Biochemist: The target is ribonuclease H from Mycenaceae: MPYKLDVWTDGACRGNGKPGAVAGAGAWFSRPMQGSTRWSRQLAQYPVPTNQRAELAGVVLALELAVQRREQLDFDPFFILTIHTDSRYAIGCLRDWIEKWKYNGWYNARGLPVANRDLIEEASDMMDGIKNGGRVDSVWVRREQNVEADRLANEACDKAEQDLRESPDSDSDW

The starting minibinder is: QEEISGLEKARQIVAKFKKDYAKAKKGGKKKISDVELELFDDLQAAVESGKITYDQKNAIFDAMVDDPESDGTDEMLKSLFQ

Folding the sequences together gives this model.
Amino acid sequence: MPYKLDVWTDGACRGNGKPGAVAGAGAWFSRPMQGSTRWSRQLAQYPVPTNQRAELAGVVLALELAVQRREQLDFDPFFILTIHTDSRYAIGCLRDWIEKWKYNGWYNARGLPVANRDLIEEASDMMDGIKNGGRVDSVWVRREQNVEADRLANEACDKAEQDLRESPDSDSDW
Amino acid sequence: QEEISGLEKARQIVAKFKKDYAKAKKGGKKKISDVELELFDDLQAAVESGKITYDQKNAIFDAMVDDPESDGTDEMLKSLFQ
Repeated sequence: MPYKLDVWTDGACRGNGKPGAVAGAGAWFSRPMQGSTRWSRQLAQYPVPTNQRAELAGVVLALELAVQRREQLDFDPFFILTIHTDSRYAIGCLRDWIEKWKYNGWYNARGLPVANRDLIEEASDMMDGIKNGGRVDSVWVRREQNVEADRLANEACDKAEQDLRESPDSDSDW
Repeated sequence: QEEISGLEKARQIVAKFKKDYAKAKKGGKKKISDVELELFDDLQAAVESGKITYDQKNAIFDAMVDDPESDGTDEMLKSLFQ
């Protein structure tokens, strides 16, 4: 019997592309992952966060948890992961454009490096791992159908903003 | 070559996108997803050259992929650049 897992992903970013931007990733699962269906994670300050980076980071968070869950399953069942996102950009990256980029060395049509290659490759590598004895599907959903993932992404942004207020410049904690 | 404003750069990018979208929709050689990628790449290059902001890029990209044939595009662009 195949193991089926559905996850809704989203990203949020405040200060989009500017110094001091904060971003968060959200993942909401159809069943508990390590005791919770709700997961969020802040993005690093570098590379400077954007909304598109956050959307990809939501997919990466979901894939990390799915890989961990699969590794815990007895009898190695056929693993089916469905990733739901309201990001046409994320779906484009991972379903439509990535094989072209792998072939051409990760340059866009203008001859410039593909944006967000690091997150796209990380997601693709995990997806390839799941496809060995499983399947990964990407499904576009409307924003109104992605409310929980959006809430989780924004909770990570709230936490990131709080952490910046409570984390003064270096050497100021003494 | 004469330097152009961020608004005029955005107009050029959107005009190209709308033309290419119309061709792809009629069964041209490019898929709609490839036309959307070119829009993303053009907007990203405009950000990297300092012509537009990331907020302007995000708003333009989302508006165009959501409603490629919108009649209100230039009014939206003007509002983003004031």

Structural biologist: All structures and outcomes here are predicted rather than measured, so real binding may differ.

Biochemist: The binder's L37, in helix 2, rests against the target's W97 and W101. Is the L37G variant worth pursuing for binding?

Structural biologist: No, it is predicted to bind worse. Glycine only grazes W97, and the salt bridge from binder D34 to target K100 disappears. Uncovering the tryptophans probably costs hydrophobic contact in this design. The starting sequence remains the current lead.

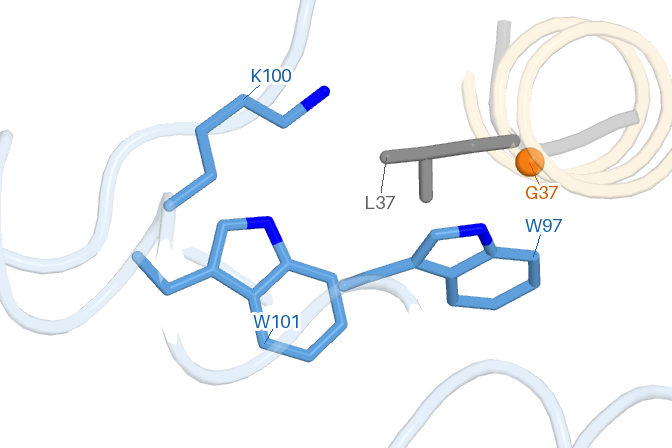
L37G beside target W97, K100 and W101, with the old side chain gray, the new residue orange and target residues blue. Only one of the repeated predictions is pictured each time, with dashes for its possible hydrogen bonds; only those that persist from model to model count as bonds in the text.

Biochemist: L37F+Y54Q changes that leucine along with the binder's Y54, which lies in helix 3 against target N16, G17 and T50. Should I prioritize it?

Structural biologist: No, predicted binding falls sharply. The binder cannot be placed reliably on the target, so there are no contacts to interpret, and neither mutation can be blamed alone.

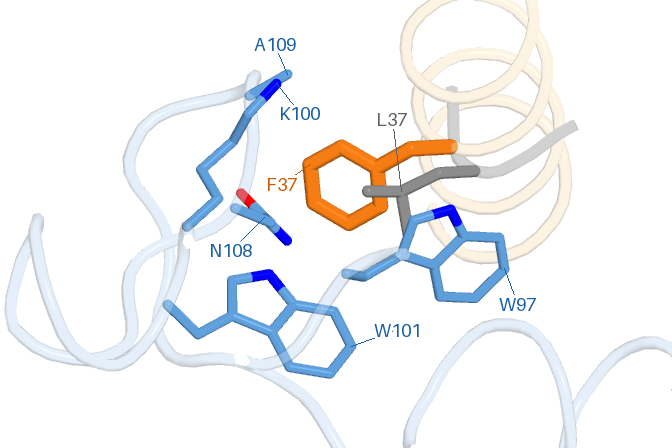
L37F with target W97, K100, W101, N108 and A109.

Biochemist: Give me a call on Y54F, at that same contact with the target's loops: keep, cut, or indifferent?

Structural biologist: Indifferent; modelled binding is about flat. Phenylalanine still meets target N16 and T50, suggesting the hydroxyl is dispensable. The G17 contact and the salt bridge from binder D62 to target R143 drop out at no evident cost. The current lead keeps its tyrosine.

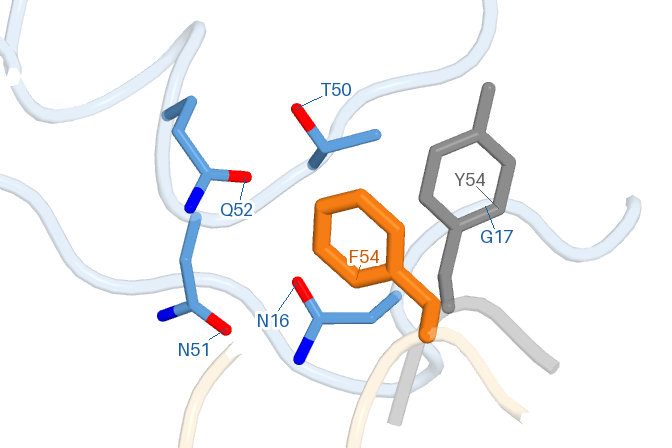
Y54F among target N16, G17 and T50.

Biochemist: Binder D42 forms a salt bridge with target R110, while binder N58 hydrogen-bonds to target N16 and Q52. Is D42W+N58Y worth pursuing?

Structural biologist: No, it is expected to bind worse. Tryptophan hardly reaches R110. Tyrosine lies against target N51, Q52 and E55, trading the old hydrogen bonds for one to E55. Either the lost charge or the extra bulk in a polar site could be responsible.

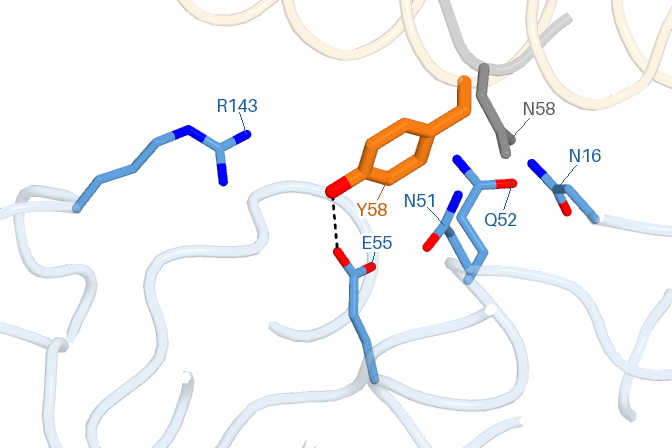
N58Y with target N16, N51, Q52 and E55.

Biochemist: L37V+D62T alters the binder's leucine on the target tryptophans and its helix 3 aspartate paired with target R143. Should I prioritize it when choosing which binders to make?

Structural biologist: No, deprioritize it; computed binding drops a long way. No trustworthy arrangement of the complex emerges, so contacts cannot explain the drop.

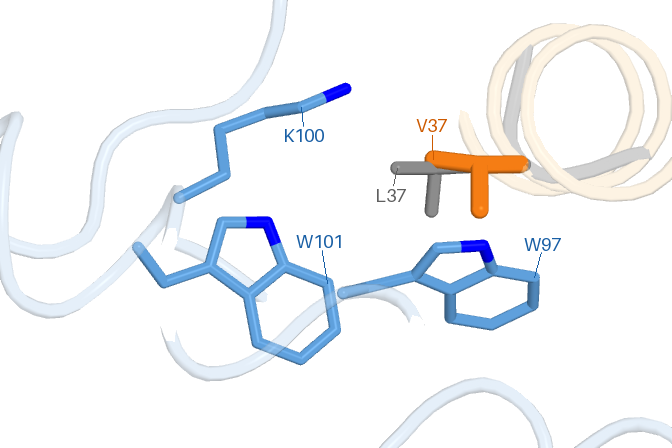
L37V, overlaid on the earlier design's pose, near target W97, K100 and W101.

Biochemist: In helix 2, binder S33 touches target D96 and makes a backbone hydrogen bond with W97, while binder E36 only skims target R88 and W97. Keep, cut, or indifferent on S33I+E36K?

Structural biologist: Indifferent; predicted binding hardly moves, and neither mutation is carried forward. Isoleucine preserves both interactions, and lysine just brushes W97. A backbone bond plausibly depends little on the side chain.

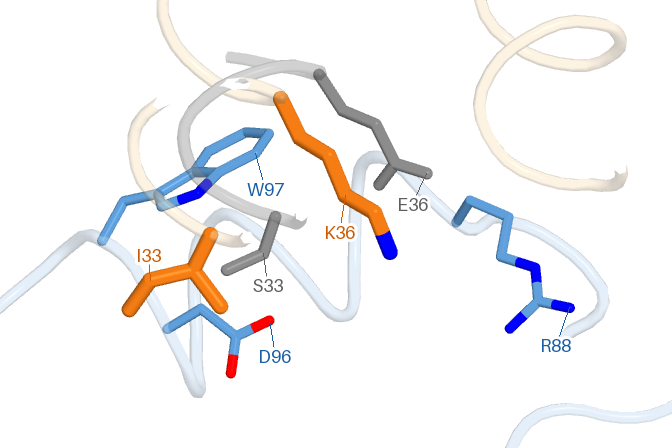
S33I+E36K beside target R88, D96 and W97.

Biochemist: E36Q+K57R changes that peripheral glutamate and the binder's K57, which scarcely reaches target Q52 from helix 3. Is this design worth pursuing?

Structural biologist: No, it is predicted to bind far worse. Glutamine stays at the edge of target W97, arginine settles against Q52, and binder D62 loses its bridge to target R143. That bridge also vanishes harmlessly with Y54F, so the contacts don't readily explain so large a decline.

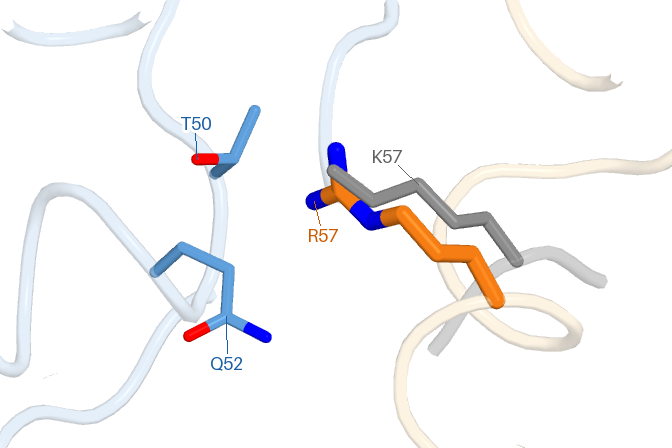
K57R near target T50 and Q52.

Biochemist: Should I prioritize D42Y, which replaces the binder's helix 2 partner for target R110?

Structural biologist: No, expected binding falls steeply. Tyrosine makes only glancing contact with target A109, although binder E48 takes over the pairing with R110. Both designs with an aromatic residue here fare poorly, suggesting that this arginine-bearing loop prefers a smaller, acidic neighbor.

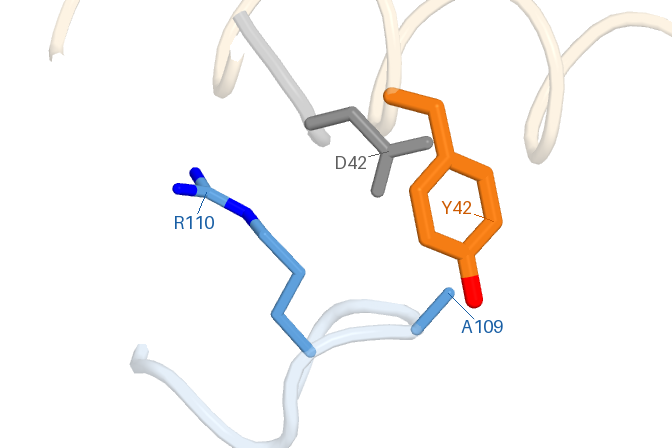
D42Y beside target A109 and R110.

Biochemist: What is your call on D42E, at the same salt bridge?

Structural biologist: Indifferent; computed binding is essentially level, so aspartate stays. Glutamate has little contact with target R110, yet nothing much is lost. I infer that negative charge nearby, or the absence of a bulky ring, matters more than the exact bridge.

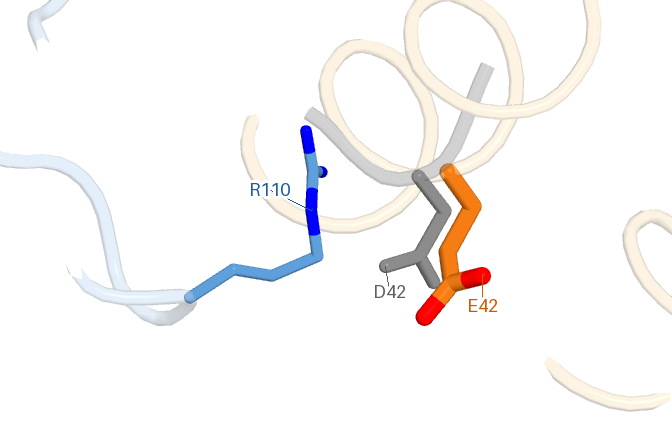
D42E with target R110.

Biochemist: The binder's F61, in helix 3, leans on target Y89. Is F61R worth pursuing?

Structural biologist: No, it binds worse in the prediction. Arginine gains a salt bridge to target E55 but gives up Y89, and binder F40 shifts its contacts from target Q52 to R88 and W97. The new charge pair apparently doesn't repay the lost aromatic packing.

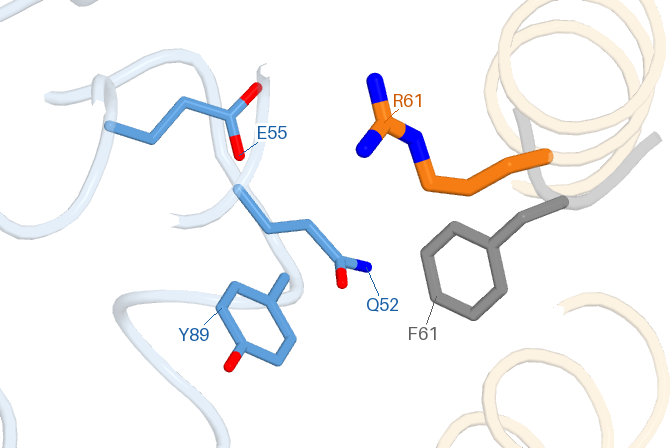
F61R among target Q52, E55 and Y89.

Biochemist: L37M+D62A returns to the binder residues facing the target's tryptophans and R143. Should I prioritize it?

Structural biologist: No, modelled binding is much weaker. Methionine covers target W97 and W101 and also reaches K100, while alanine makes no lasting contact. Removing the acid near R143 may hurt, as may methionine's flexibility, but this design can't separate the two.

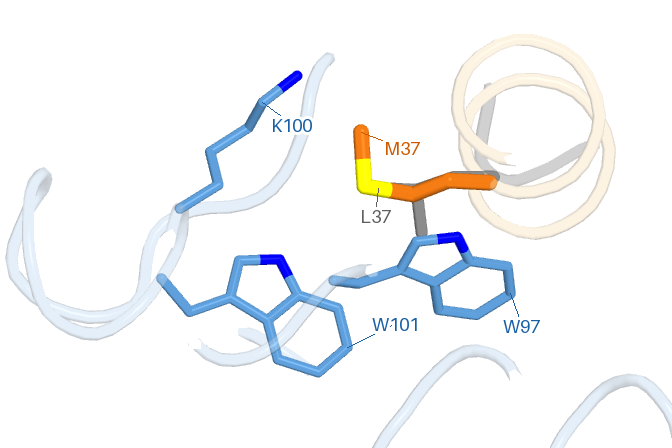
L37M against target W97, K100 and W101.

Biochemist: Binder F40, in helix 2, sits against target Q52, Y89 and A115. Give me a call on F40D: keep, cut, or indifferent?

Structural biologist: Keep; predicted binding improves greatly, and this becomes the current lead. Aspartate lets go of A115, still touches Y89, and gains a hydrogen bond to Q52. A short acceptor probably suits the glutamine's amide better than a large nonpolar ring does.

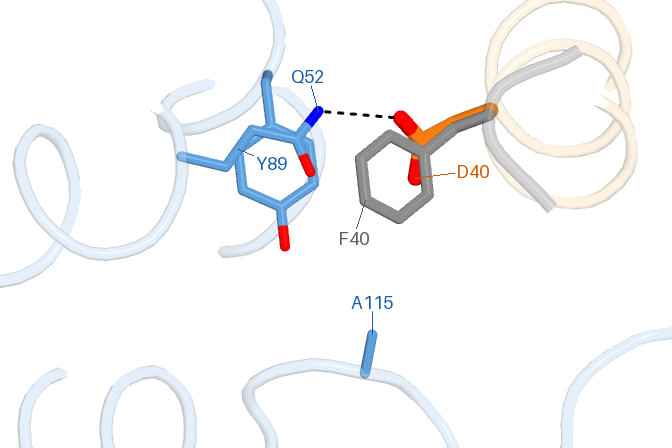
F40D with target Q52, Y89 and A115.

Biochemist: On that lead, E36R+D40E changes the binder's glutamate at the fringe of target W97 and its new aspartate beside Q52 and Y89. Is it worth pursuing?

Structural biologist: No, it is expected to bind far worse. Arginine remains peripheral, while glutamate keeps both contacts and adds W97. However, the binder shifts, and its S33, D41 and A45 lose their packing against target D96, N108 and R110, respectively. The longer acid may push helix 2 out of place, though E36R could contribute.

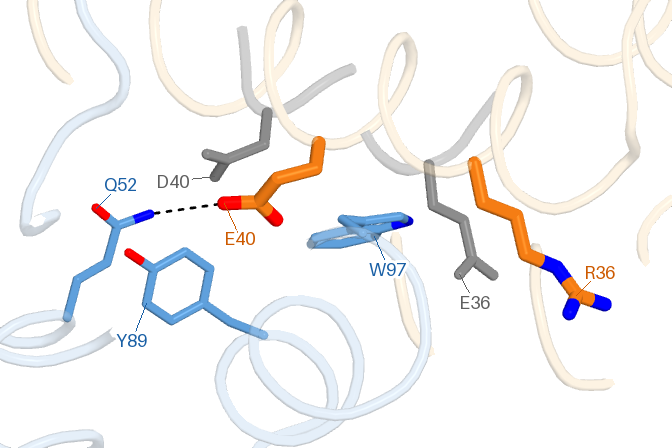
E36R+D40E near target Q52, Y89 and W97.

Biochemist: D40Y+E48Q replaces the same aspartate and the binder's E48, which lightly touches target L112 from helix 2. Should I prioritize it?

Structural biologist: No, computed binding falls far below the current lead's. Tyrosine contacts target Q52 and Y89 without the hydrogen bond, and binder N58 loses its bond to target N16. Glutamine stays marginal at L112. This fits a ring being unsuitable at position 40, although E48Q also removes a charge.

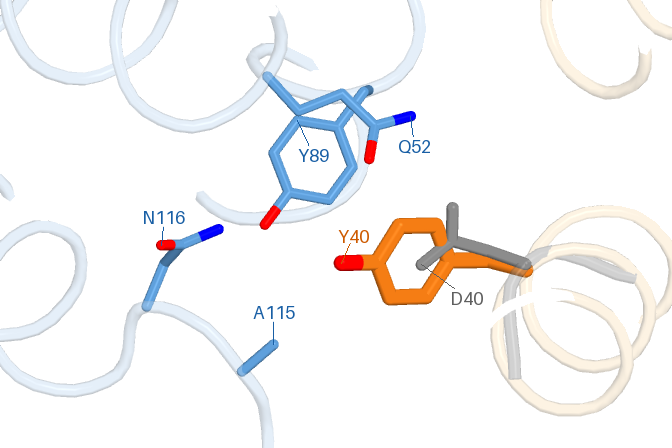
D40Y among target Q52, Y89, A115 and N116.

Biochemist: In the current lead, binder L37 covers target W97 and W101, and binder N58 hydrogen-bonds to target N16 and N51. Keep, cut, or indifferent on L37G+N58D?

Structural biologist: Keep; predicted binding improves, making this the current lead. Glycine has only a trace of contact with W97, and aspartate holds both hydrogen bonds. Binder D41 gains a bond to the backbone of target A109, and binder Q44 meets target A115.

Since L37G alone hurts the starting design, N58D may supply the gain, perhaps as a stronger hydrogen-bond acceptor. But it never appears alone, and F40D could change how glycine is tolerated.

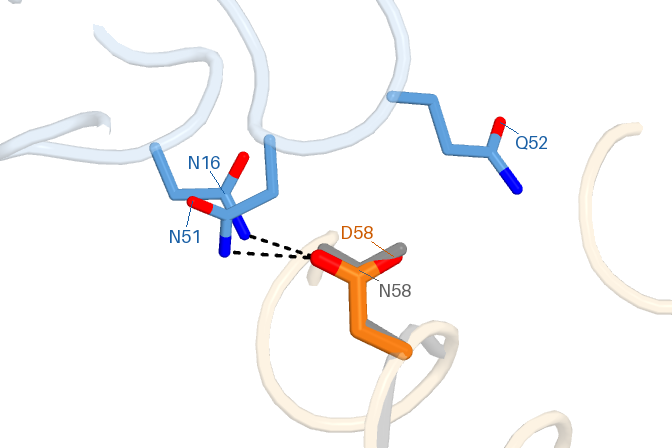
N58D beside target N16, N51 and Q52.

Biochemist: Which design is best overall?

Structural biologist: The one carrying L37G+F40D+N58D. It is predicted to bind far better than the start, with a confidently modelled interface. Its sequence is: QEEISGLEKARQIVAKFKKDYAKAKKGGKKKISDVEGELDDDLQAAVESGKITYDQKDAIFDAMVDDPESDGTDEMLKSLFQ

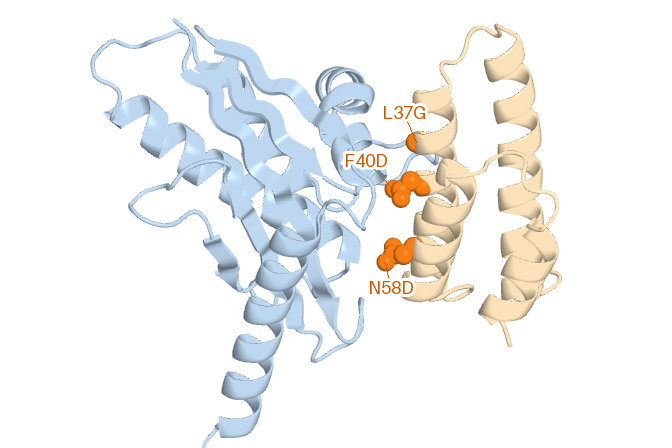
The final complex, with the target pale blue, the binder pale orange and the changes L37G+F40D+N58D as orange spheres.

Biochemist: So what does this target want from a binder?

Structural biologist: The predictions favor short polar side chains facing the target's amides. The clearest case is aspartate at binder position 40, bonded to target Q52. Binder K57 also bonds to Q52, while binder D55 and D58 engage target N16, with D58 reaching N51 too.

Around that center, they favor aromatic rings at binder 54, against target N16 and T50, and at 61, against target Y89, plus acids at 42 and 62 near target R110 and R143. Binder S33, D41, Q44 and V65 complete the interface, and position 33 appears tolerant.

They disfavor rings at binder 40 and 42 and arginine at 61. Glutamate at 40, arginine at 57, tyrosine at 58 and losing the acid at 62 also look risky, though only from paired mutations. Position 37 depends on context: glycine is favored only alongside D40 and D58, so a mutation there is best judged in the design that will carry it.